User: The target is the acetyltransferase component of a bacterial pyruvate dehydrogenase complex: MDFAKFGPIETKPLSRIQKISGANLSRNWVMIPHVTFNDECDITELEDFRKTVGKEWEKSGLKISPLAFIIKAAAEALKAFPTFNSSLDGDNLVLKQYYHIGFAADTPNGLVVPVIKDADKKGLRQIAQELTDLSKLAREGKLKPTDMQGATFTISSLGGIGGTSFTPIVNAPEVAILGVCKSQIKPVWNGKEFAPRLMCPLSLSFDHRVIDGAAAARFTVHLGKLLSDVRRLIL

The starting binder is a nanobody: EVQLVESGGGLVQAGGSLRLSCVASGITEIPEILAWYRQPPGNERDWVATIVLSYPLYADSVKGRFTVSRDNAKNTLYLQMNSLEPEDTATYYCWDQDNDIWGQGTLVTVSS

Folding the sequences together gives this model.
Amino acid sequence: MDFAKFGPIETKPLSRIQKISGANLSRNWVMIPHVTFNDECDITELEDFRKTVGKEWEKSGLKISPLAFIIKAAAEALKAFPTFNSSLDGDNLVLKQYYHIGFAADTPNGLVVPVIKDADKKGLRQIAQELTDLSKLAREGKLKPTDMQGATFTISSLGGIGGTSFTPIVNAPEVAILGVCKSQIKPVWNGKEFAPRLMCPLSLSFDHRVIDGAAAARFTVHLGKLLSDVRRLIL
Amino acid sequence: EVQLVESGGGLVQAGGSLRLSCVASGITEIPEILAWYRQPPGNERDWVATIVLSYPLYADSVKGRFTVSRDNAKNTLYLQMNSLEPEDTATYYCWDQDNDIWGQGTLVTVSS
């Protein structure tokens, strides 16, 4: 297509990351029959905990973002729902007994997915530290290839930007990906009155060859319960 | 090196109160996460309460009746137990989650 026929143009080469990511995303979109289940969960207490404890941990140099809690919750939810921690390999379903959680990170050269390995064996403080360290390496372009390999489940958070839902693309060979949008205070009926609650939107995309809608709903509801009760994430 | 010693257990009538203490010795750094667990006779050890720095968390069975607190100057963890019920009868243990160290326990008996 000669776009110059229609008006002024400028040509910029894609980065290596953009070329590789584009090819992978196209393959995943075409080859995986995607469905997305949308829900939201109450993180009012989680946010209160994060602010209170976060002020204390910040004195020792540790920042805690909401994503650290979501990674911890995802690792626990995957133990309860092993199919979400699997991969399709021909006629076999490979059930992974390790829990490596990838998180999408924007960089000047494109999207990368650093991986927090053995997330199920790490406390919240360690996950928060690794999240901070990997995010810094991503922005600086210093991630090693091994830092971006081996995820069993991926989280894509747009919480700092906006939106109420989106349809994230599954990162093959994984079978599901969690999208997180911006949390908002909403009036929620408690049986007596409307109370302000901080509600976090969750969008779970999944490979429908492996996961059906009822399973996706149960997983997403369970994940929301973990995020709504901080005791389950600390204990 | 680090040792935890519980005290304050005893016999109390239903509806009564007790305050448990857990004193830490040999500490080089103040633990961030401290907890109370209990083991009823013939049963598994159950979680009671945890304090993360100054933020308390409670099991549903004790919420509103028990209060966990700490005094870092004295290296002491407390459990204030009010409105005690016979089901609260157990050996109570403190746990330093950072170092994975348990105390030897203090027995609480709640009579009807």
């Amino acid at each position: 297509m000669d776009f110059a026929k229609f008006g002024p143009i400028e040509t910029k080469p894609l980065s290596r990351i953009q070329k590789i990511s584009g090819a992978n995303l196209s393959r995943n979109w075409v080859m995986i029959p995607h469905v997305t289940f949308n829900d939201e969960c109450d993180i009012t207490e989680l946010e209160d905990f994060r602010k209170t404890v976060g002020k204390e941990w910040e004195k020792s140099g540790l920042k805690i973002s909401p994503l650290a809690f979501i990674i911890k919750a995802a690792a626990e939810a995957l133990k309860a729902f092993p199919t979400f921690n699997s991969s399709l390999d021909g006629d076999n379903l490979v059930l992974k007994q390790y829990y490596h959680i990838g998180f999408a990170a924007d960089t000047p050269n494109g999207l990368v997915v650093p991986v927090i390995k053995d997330a199920d064996k790490k406390g919240l403080r360690q996950i928060a530290q690794e999240l901070t360290d990997l995010s810094k390496l991503a922005r600086e372009g210093k991630l090693k290839p091994t830092d971006m390999q081996g995820a069993t489940f991926t989280i894509s958070s747009l919480g700092g930007i906006g939106g109420t839902s989106f349809t994230p693309i599954v990162n093959a060979p994984e079978v599901a990906i969690l999208g997180v949008c911006k949390s908002q205070i909403k009036p929620v009926w408690n049986g007596k009155e409307f109370a302000p609650r901080l509600m976090c939107p969750l969008s779970l995309s999944f490979d429908h060859r492996v996961i059906d809608g009822a399973a996706a709903a149960r997983f997403t509801v369970h994940l929301g319960k973990l995020l709504s009760d901080v005791r389950r994430l600390i204990l | 090196e680090v040792q935890l010693v519980e005290s304050g257990g005893g016999l109390v009538q239903a509806g009564g109160s007790l305050r448990l203490s857990c004193v830490a010795s040999g500490i080089t750094e103040i633990p961030e996460i401290l907890a109370w667990y209990r083991q009823p006779p013939g049963n598994e050890r159950d979680w009671v309460a945890t304090i993360v720095l100054s933020y308390p968390l409670y099991a549903d069975s004790v919420k509103g009746r028990f209060t966990v607190s700490r005094d870092n100057a004295k290296n002491t963890l407390y459990l204030q137990m009010n409105s005690l019920e016979p089901e609260d009868t157990a050996t109570y243990y403190c746990w330093d989650q950072d170092n994975d160290i348990w105390g030897q326990g203090t027995l609480v008996t709640v009579s009807s």

Where do they meet?

Model: The site is mostly helical. The target's Phe49, Val53, Trp57, Val230, Ile234 and Leu235 offer hydrophobic surface, alongside its charged Asp48, Glu56, Arg125 and Arg231. The nanobody engages mainly through CDR2, helped by Glu32 in CDR1 and the framework's Trp47 and Asp60. Numbering runs sequentially along each chain, without an antibody scheme.

Every structure and binding effect here is computed, and none is measured. Each trial is compared with the template, the best design so far.

User: What does T50L do in CDR2?

Model: T50L is expected to enhance affinity. The binder's Thr50 rests against the target's Leu235, while leucine reaches Ile234 as well. A longer, nonpolar side chain probably covers this hydrophobic pair better, although the binder's Glu32 loses its packing against the target's Trp57. Leu50 joins the template.

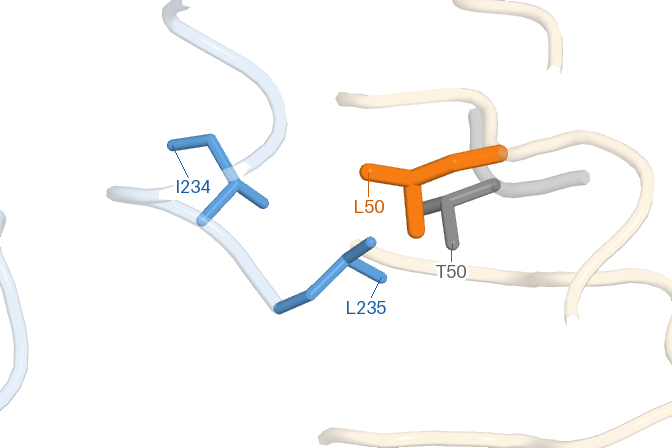
T50L beside the target's Ile234 and Leu235, with the old side chain gray, the new one orange and target residues blue. Here and below, any dashes link polar atoms that lie close in one sampled model; the text counts only contacts that most of the models share.

User: And Y55N, in the same loop?

Model: With Y55N, predicted binding is much weaker. The binder's Tyr55 hydrogen-bonds to the target's Asp48 and lies against Asp48, Phe49, Thr52 and Val53. Asparagine keeps only Val53 and finds a hydrogen bond to the target's Glu56. That bond and some new packing elsewhere apparently cannot replace the ring's broad coverage, so tyrosine stays.

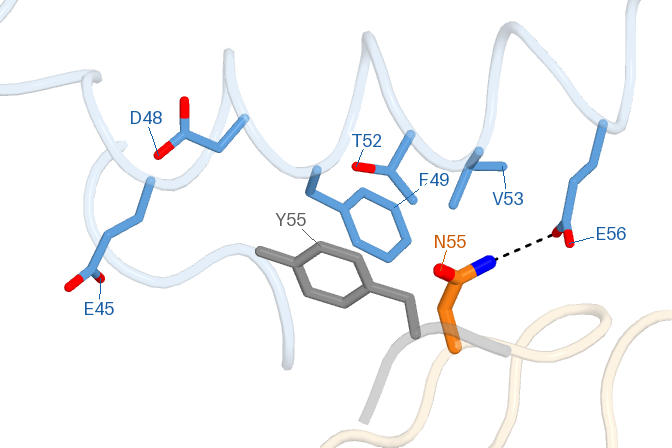
Y55N with the target's Asp48, Phe49, Thr52, Val53 and Glu56.

User: How does Y55K fare?

Model: Y55K scores far below the template. Lysine reaches the target's Phe49 and Val53 but gives up Thr52 and Asp48, forming no salt bridge despite the acid nearby. A flexible chain seems a poor substitute for a flat ring carrying a hydroxyl.

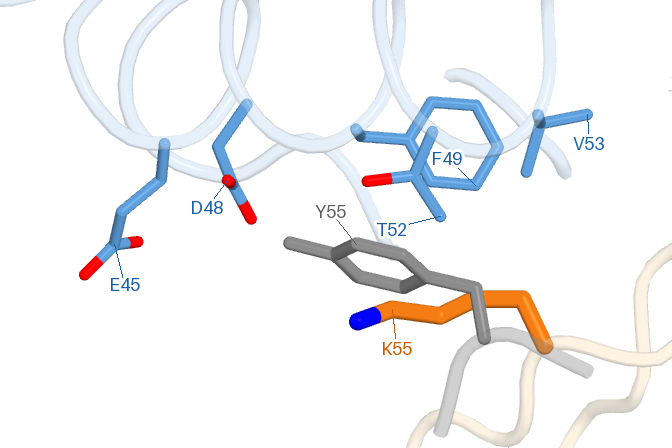
Y55K with the target's Glu45, Asp48, Phe49, Thr52 and Val53.

User: What about D98E in CDR3?

Model: D98E leaves predicted binding about the same. Neither acid makes a lasting contact with the target. The binder's Lys63 no longer sits near the target's similarly charged Arg231, but without evident benefit, and the template keeps Asp98.

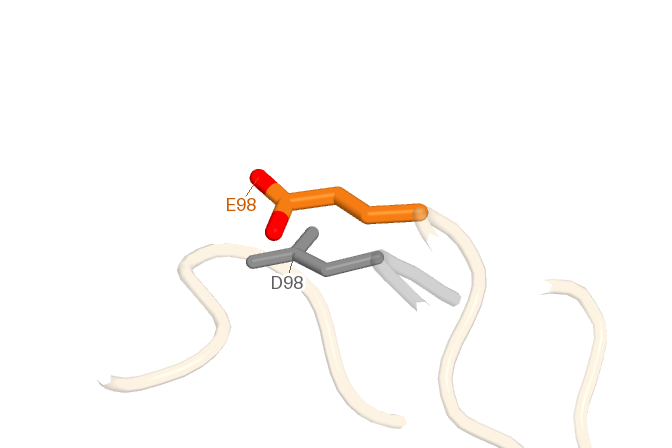
D98E, with no target residue near enough to draw.

User: What happens with L53W and A59W together in CDR2?

Model: L53W with A59W is predicted to destabilize the complex. The binder's Leu53 touches the target's Glu56 and Trp57, whereas tryptophan keeps only Glu56. Binder position 59 just grazes the target's Arg231 with either side chain, and the binder's Leu50 loses the target's Ile234. The added bulk may disturb the loop's fit, but neither edit can be blamed individually. Both are dropped.

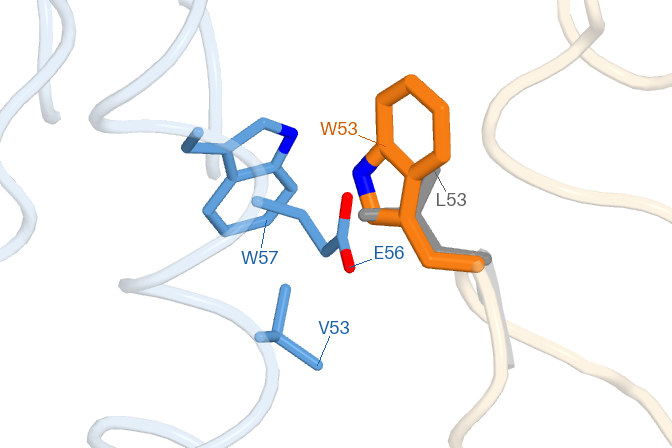
L53W with the target's Val53, Glu56 and Trp57.

User: And E32Y with L57F?

Model: E32Y plus L57F scores below the template. The binder's Glu32 has a hydrogen bond to the target's Trp57 and a salt bridge to Arg125. Tyrosine touches and hydrogen-bonds to Arg125, but loses the charge pairing and the Trp57 bond. At binder position 57, phenylalanine adds the target's Phe49 and Ile234 to leucine's contacts with Val230 and Arg231. The losses at 32 may outweigh that gain, though the pair leaves this unresolved.

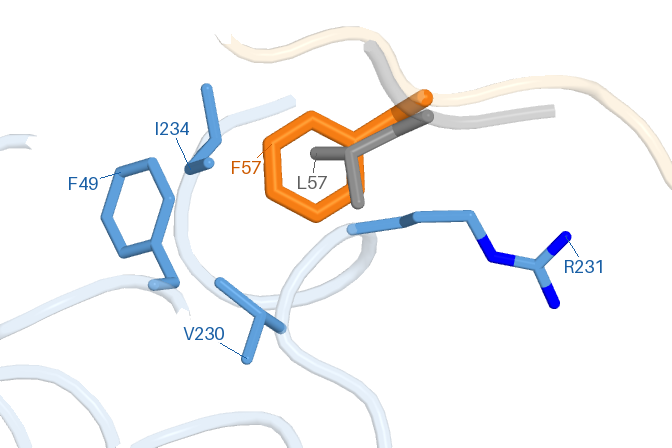
L57F with the target's Phe49, Val230, Arg231 and Ile234.

User: What does Y55D do?

Model: Y55D is expected to reduce affinity sharply. The variant cannot be placed reliably on the target, so its contacts are unknown. Aspartate removes the binder's ring and would put a negative charge near the target's Asp48 and Glu45, both plausible penalties.

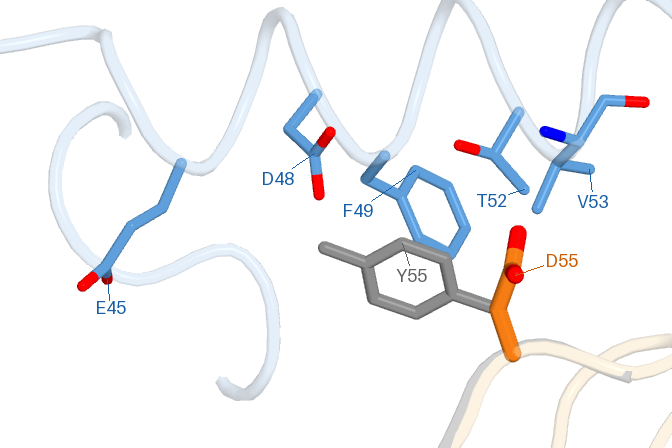
Y55D overlaid on the template's pose, with the target's Glu45, Asp48, Phe49, Thr52 and Val53.

User: How about V52Y with A59Y in CDR2?

Model: For V52Y with A59Y, predicted binding is weaker. The binder's Val52 meets the target's Phe49 and Val53, and tyrosine extends this to Trp57 and Ile234. Position 59 still only skims the target's Arg231. The binder's Ser54 gains a hydrogen bond to the target's Glu56, but its Tyr55 loses the target's Val53. Crowding is possible, though the contacts give no clear explanation. The template is unchanged.

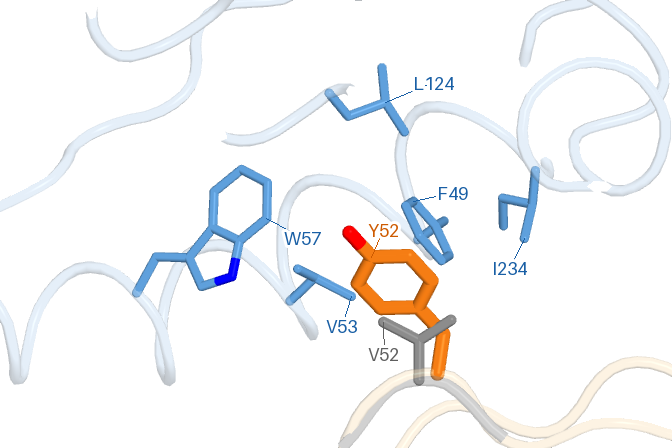
V52Y with the target's Phe49, Val53, Trp57, Leu124 and Ile234.

User: What about E32G alone?

Model: E32G is predicted to destabilize the complex. Glycine loses both the hydrogen bond to the target's Trp57 and the salt bridge to Arg125. A new bond from the binder's Ser54 to the target's Glu56 does not appear to compensate. This single edit suggests that the glutamate is useful, although glycine may also loosen CDR1.

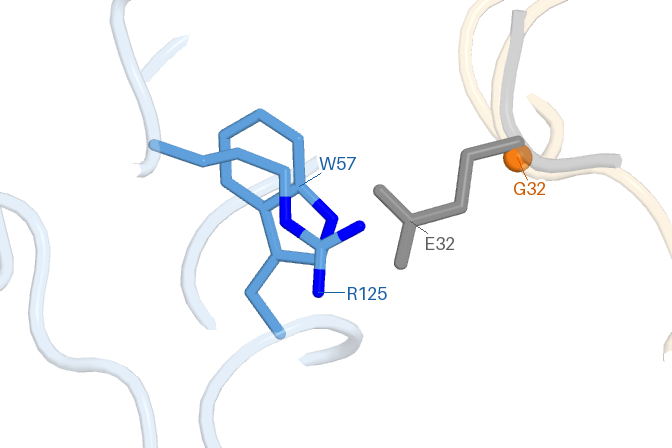
E32G with the target's Trp57 and Arg125.

User: And Y55F with L57D?

Model: Y55F with L57D scores far below the template. No dependable arrangement of the complex emerges. Phenylalanine lacks the hydroxyl for bonding to the target's Asp48, while aspartate puts a charge where the binder's leucine lies against the target's Val230 and Arg231. Either could hurt, so this trial cannot show whether the ring alone suffices at 55.

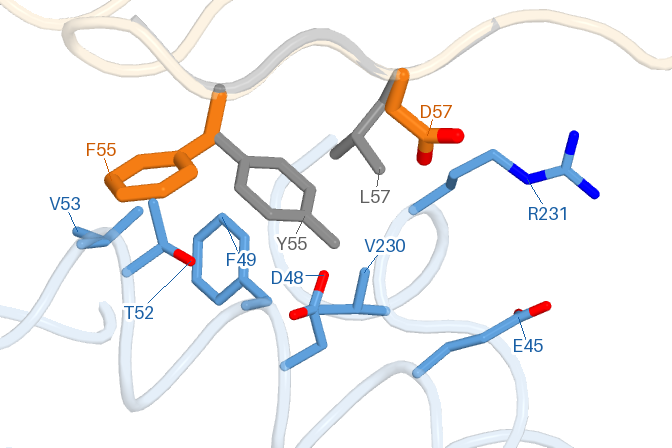
Y55F and L57D overlaid on the template's pose, with the target's Asp48, Phe49, Val230 and Arg231 among the residues drawn.

User: What do E29D in CDR1 and Q97K in CDR3 do?

Model: With E29D and Q97K, predicted binding is stronger. Binder position 29 has no persistent target contact before or after. The binder's Gln97 brushes the target's Ile234, and lysine brushes Leu235 too. Such light contacts do not explain the gain or assign it to either edit. Both enter the template.

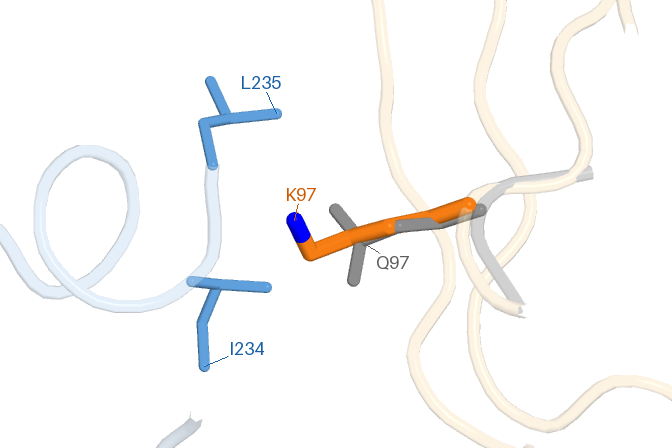
Q97K with the target's Ile234 and Leu235.

User: How does D98E fare on this template?

Model: D98E scores about level with it. As before, neither aspartate nor the longer glutamate holds on to the target, so Asp98 stays.

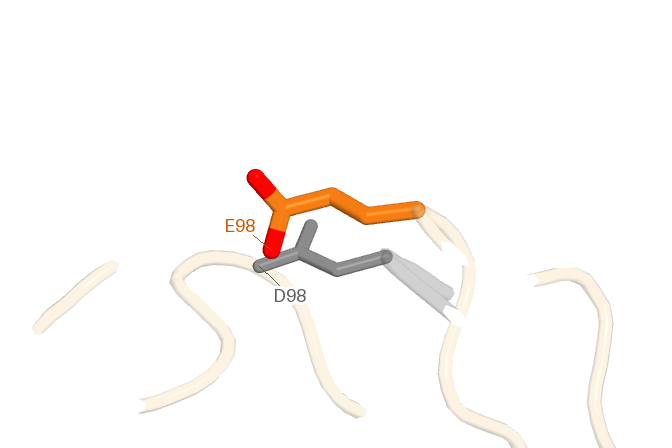
D98E, with no target residue within drawing range.

User: And L53A combined with D98E?

Model: L53A with D98E is expected to enhance affinity. The binder's Ala53 keeps leucine's contacts with the target's Glu56 and Trp57. Its Glu98 now forms a salt bridge with the target's Arg125, while its Glu32 loses that bridge. The binder also gains a backbone hydrogen bond from Ser54 to the target's Glu56, and packing from Val52 to the target's Trp57 and from Lys97 to the target's Ile234.

Since D98E alone makes little difference, the smaller residue at 53 may let the binder settle so that Glu98 can reach. L53A is untested alone, however, so the credit belongs to the pair. Both are carried forward.

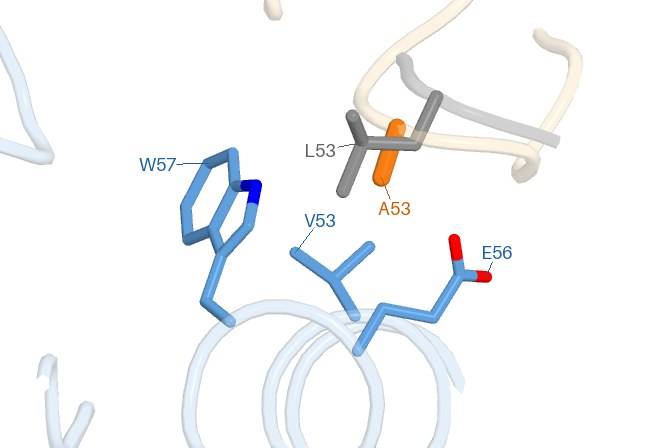
L53A with the target's Val53, Glu56 and Trp57.

User: What does K97R do?

Model: K97R is predicted to destabilize the complex. The binder's Lys97 lies against the target's Ile234, whereas arginine shifts to Leu235 and approaches the target's positively charged Lys72. The binder's Ala53 also loses the target's Trp57. Repulsion and the altered packing are likely causes, and lysine is retained.

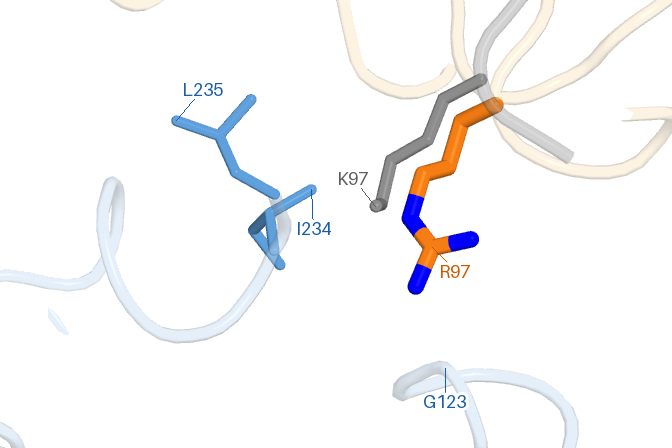
K97R with the target's Gly123, Ile234 and Leu235.

User: And E32V with A53V?

Model: E32V with A53V is expected to reduce affinity greatly. Valine at binder position 32 still touches the target's Trp57 and Arg125 but loses the hydrogen bond to Trp57. Valine at binder position 53 keeps alanine's neighbors, yet the binder's Ser54 loses its bonds to the target's Glu56, and its Lys97 loses the target's Ile234. A branched side chain may push the loop away, though the two edits' effects cannot be separated. Neither is kept.

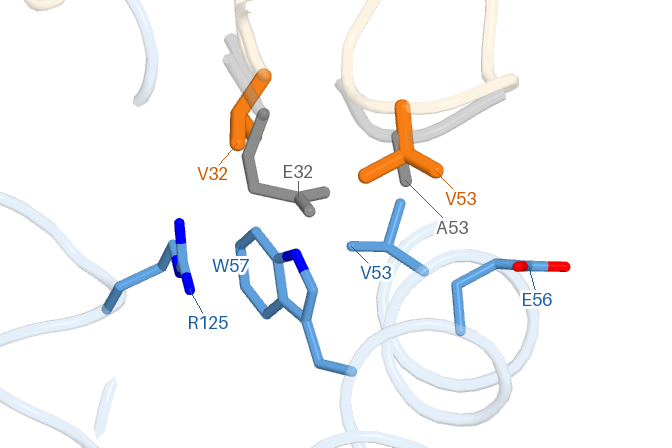
A53V and E32V with the target's Val53, Glu56, Trp57 and Arg125.

User: Which design is best overall?

Model: The design carrying E29D, T50L, L53A, Q97K and D98E scores far above the start, and its interface is predicted with confidence.

Its sequence is: EVQLVESGGGLVQAGGSLRLSCVASGITDIPEILAWYRQPPGNERDWVALIVASYPLYADSVKGRFTVSRDNAKNTLYLQMNSLEPEDTATYYCWDKENDIWGQGTLVTVSS

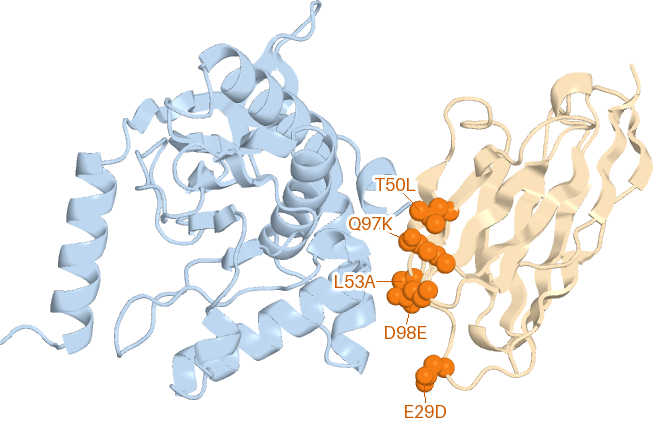
The final complex, with the target pale blue, the binder pale orange and side chains that differ from the start as orange spheres.

User: What does this target want from a binder?

Model: The predictions favor an interface centered on CDR2. The binder's Tyr55 supplies a ring for the target's Phe49, Thr52 and Val53, and a hydrogen bond to Asp48. Medium-sized nonpolar residues surround it, with Leu50 covering the target's Ile234 and Leu235, Val52 meeting its Phe49, Val53 and Trp57, and Leu57 reaching its Phe49, Val230 and Arg231. A small residue at binder position 53, paired with Glu98, appears to help Ser54 bond to the target's Glu56.

Around this core, the predictions favor the binder's Glu32 bonding to the target's Trp57, Glu98 pairing with its Arg125, and Lys97 lying against its Ile234. The binder's Trp47, Tyr58 and Asp60 engage the target's Arg231, but their importance is untested.

The predictions disfavor asparagine or charged residues at binder position 55, removing the glutamate at 32, and arginine at 97. Larger aromatics at 52, 53, 57 and 59 also score lower, though only as parts of paired edits, even when they touch more of the target.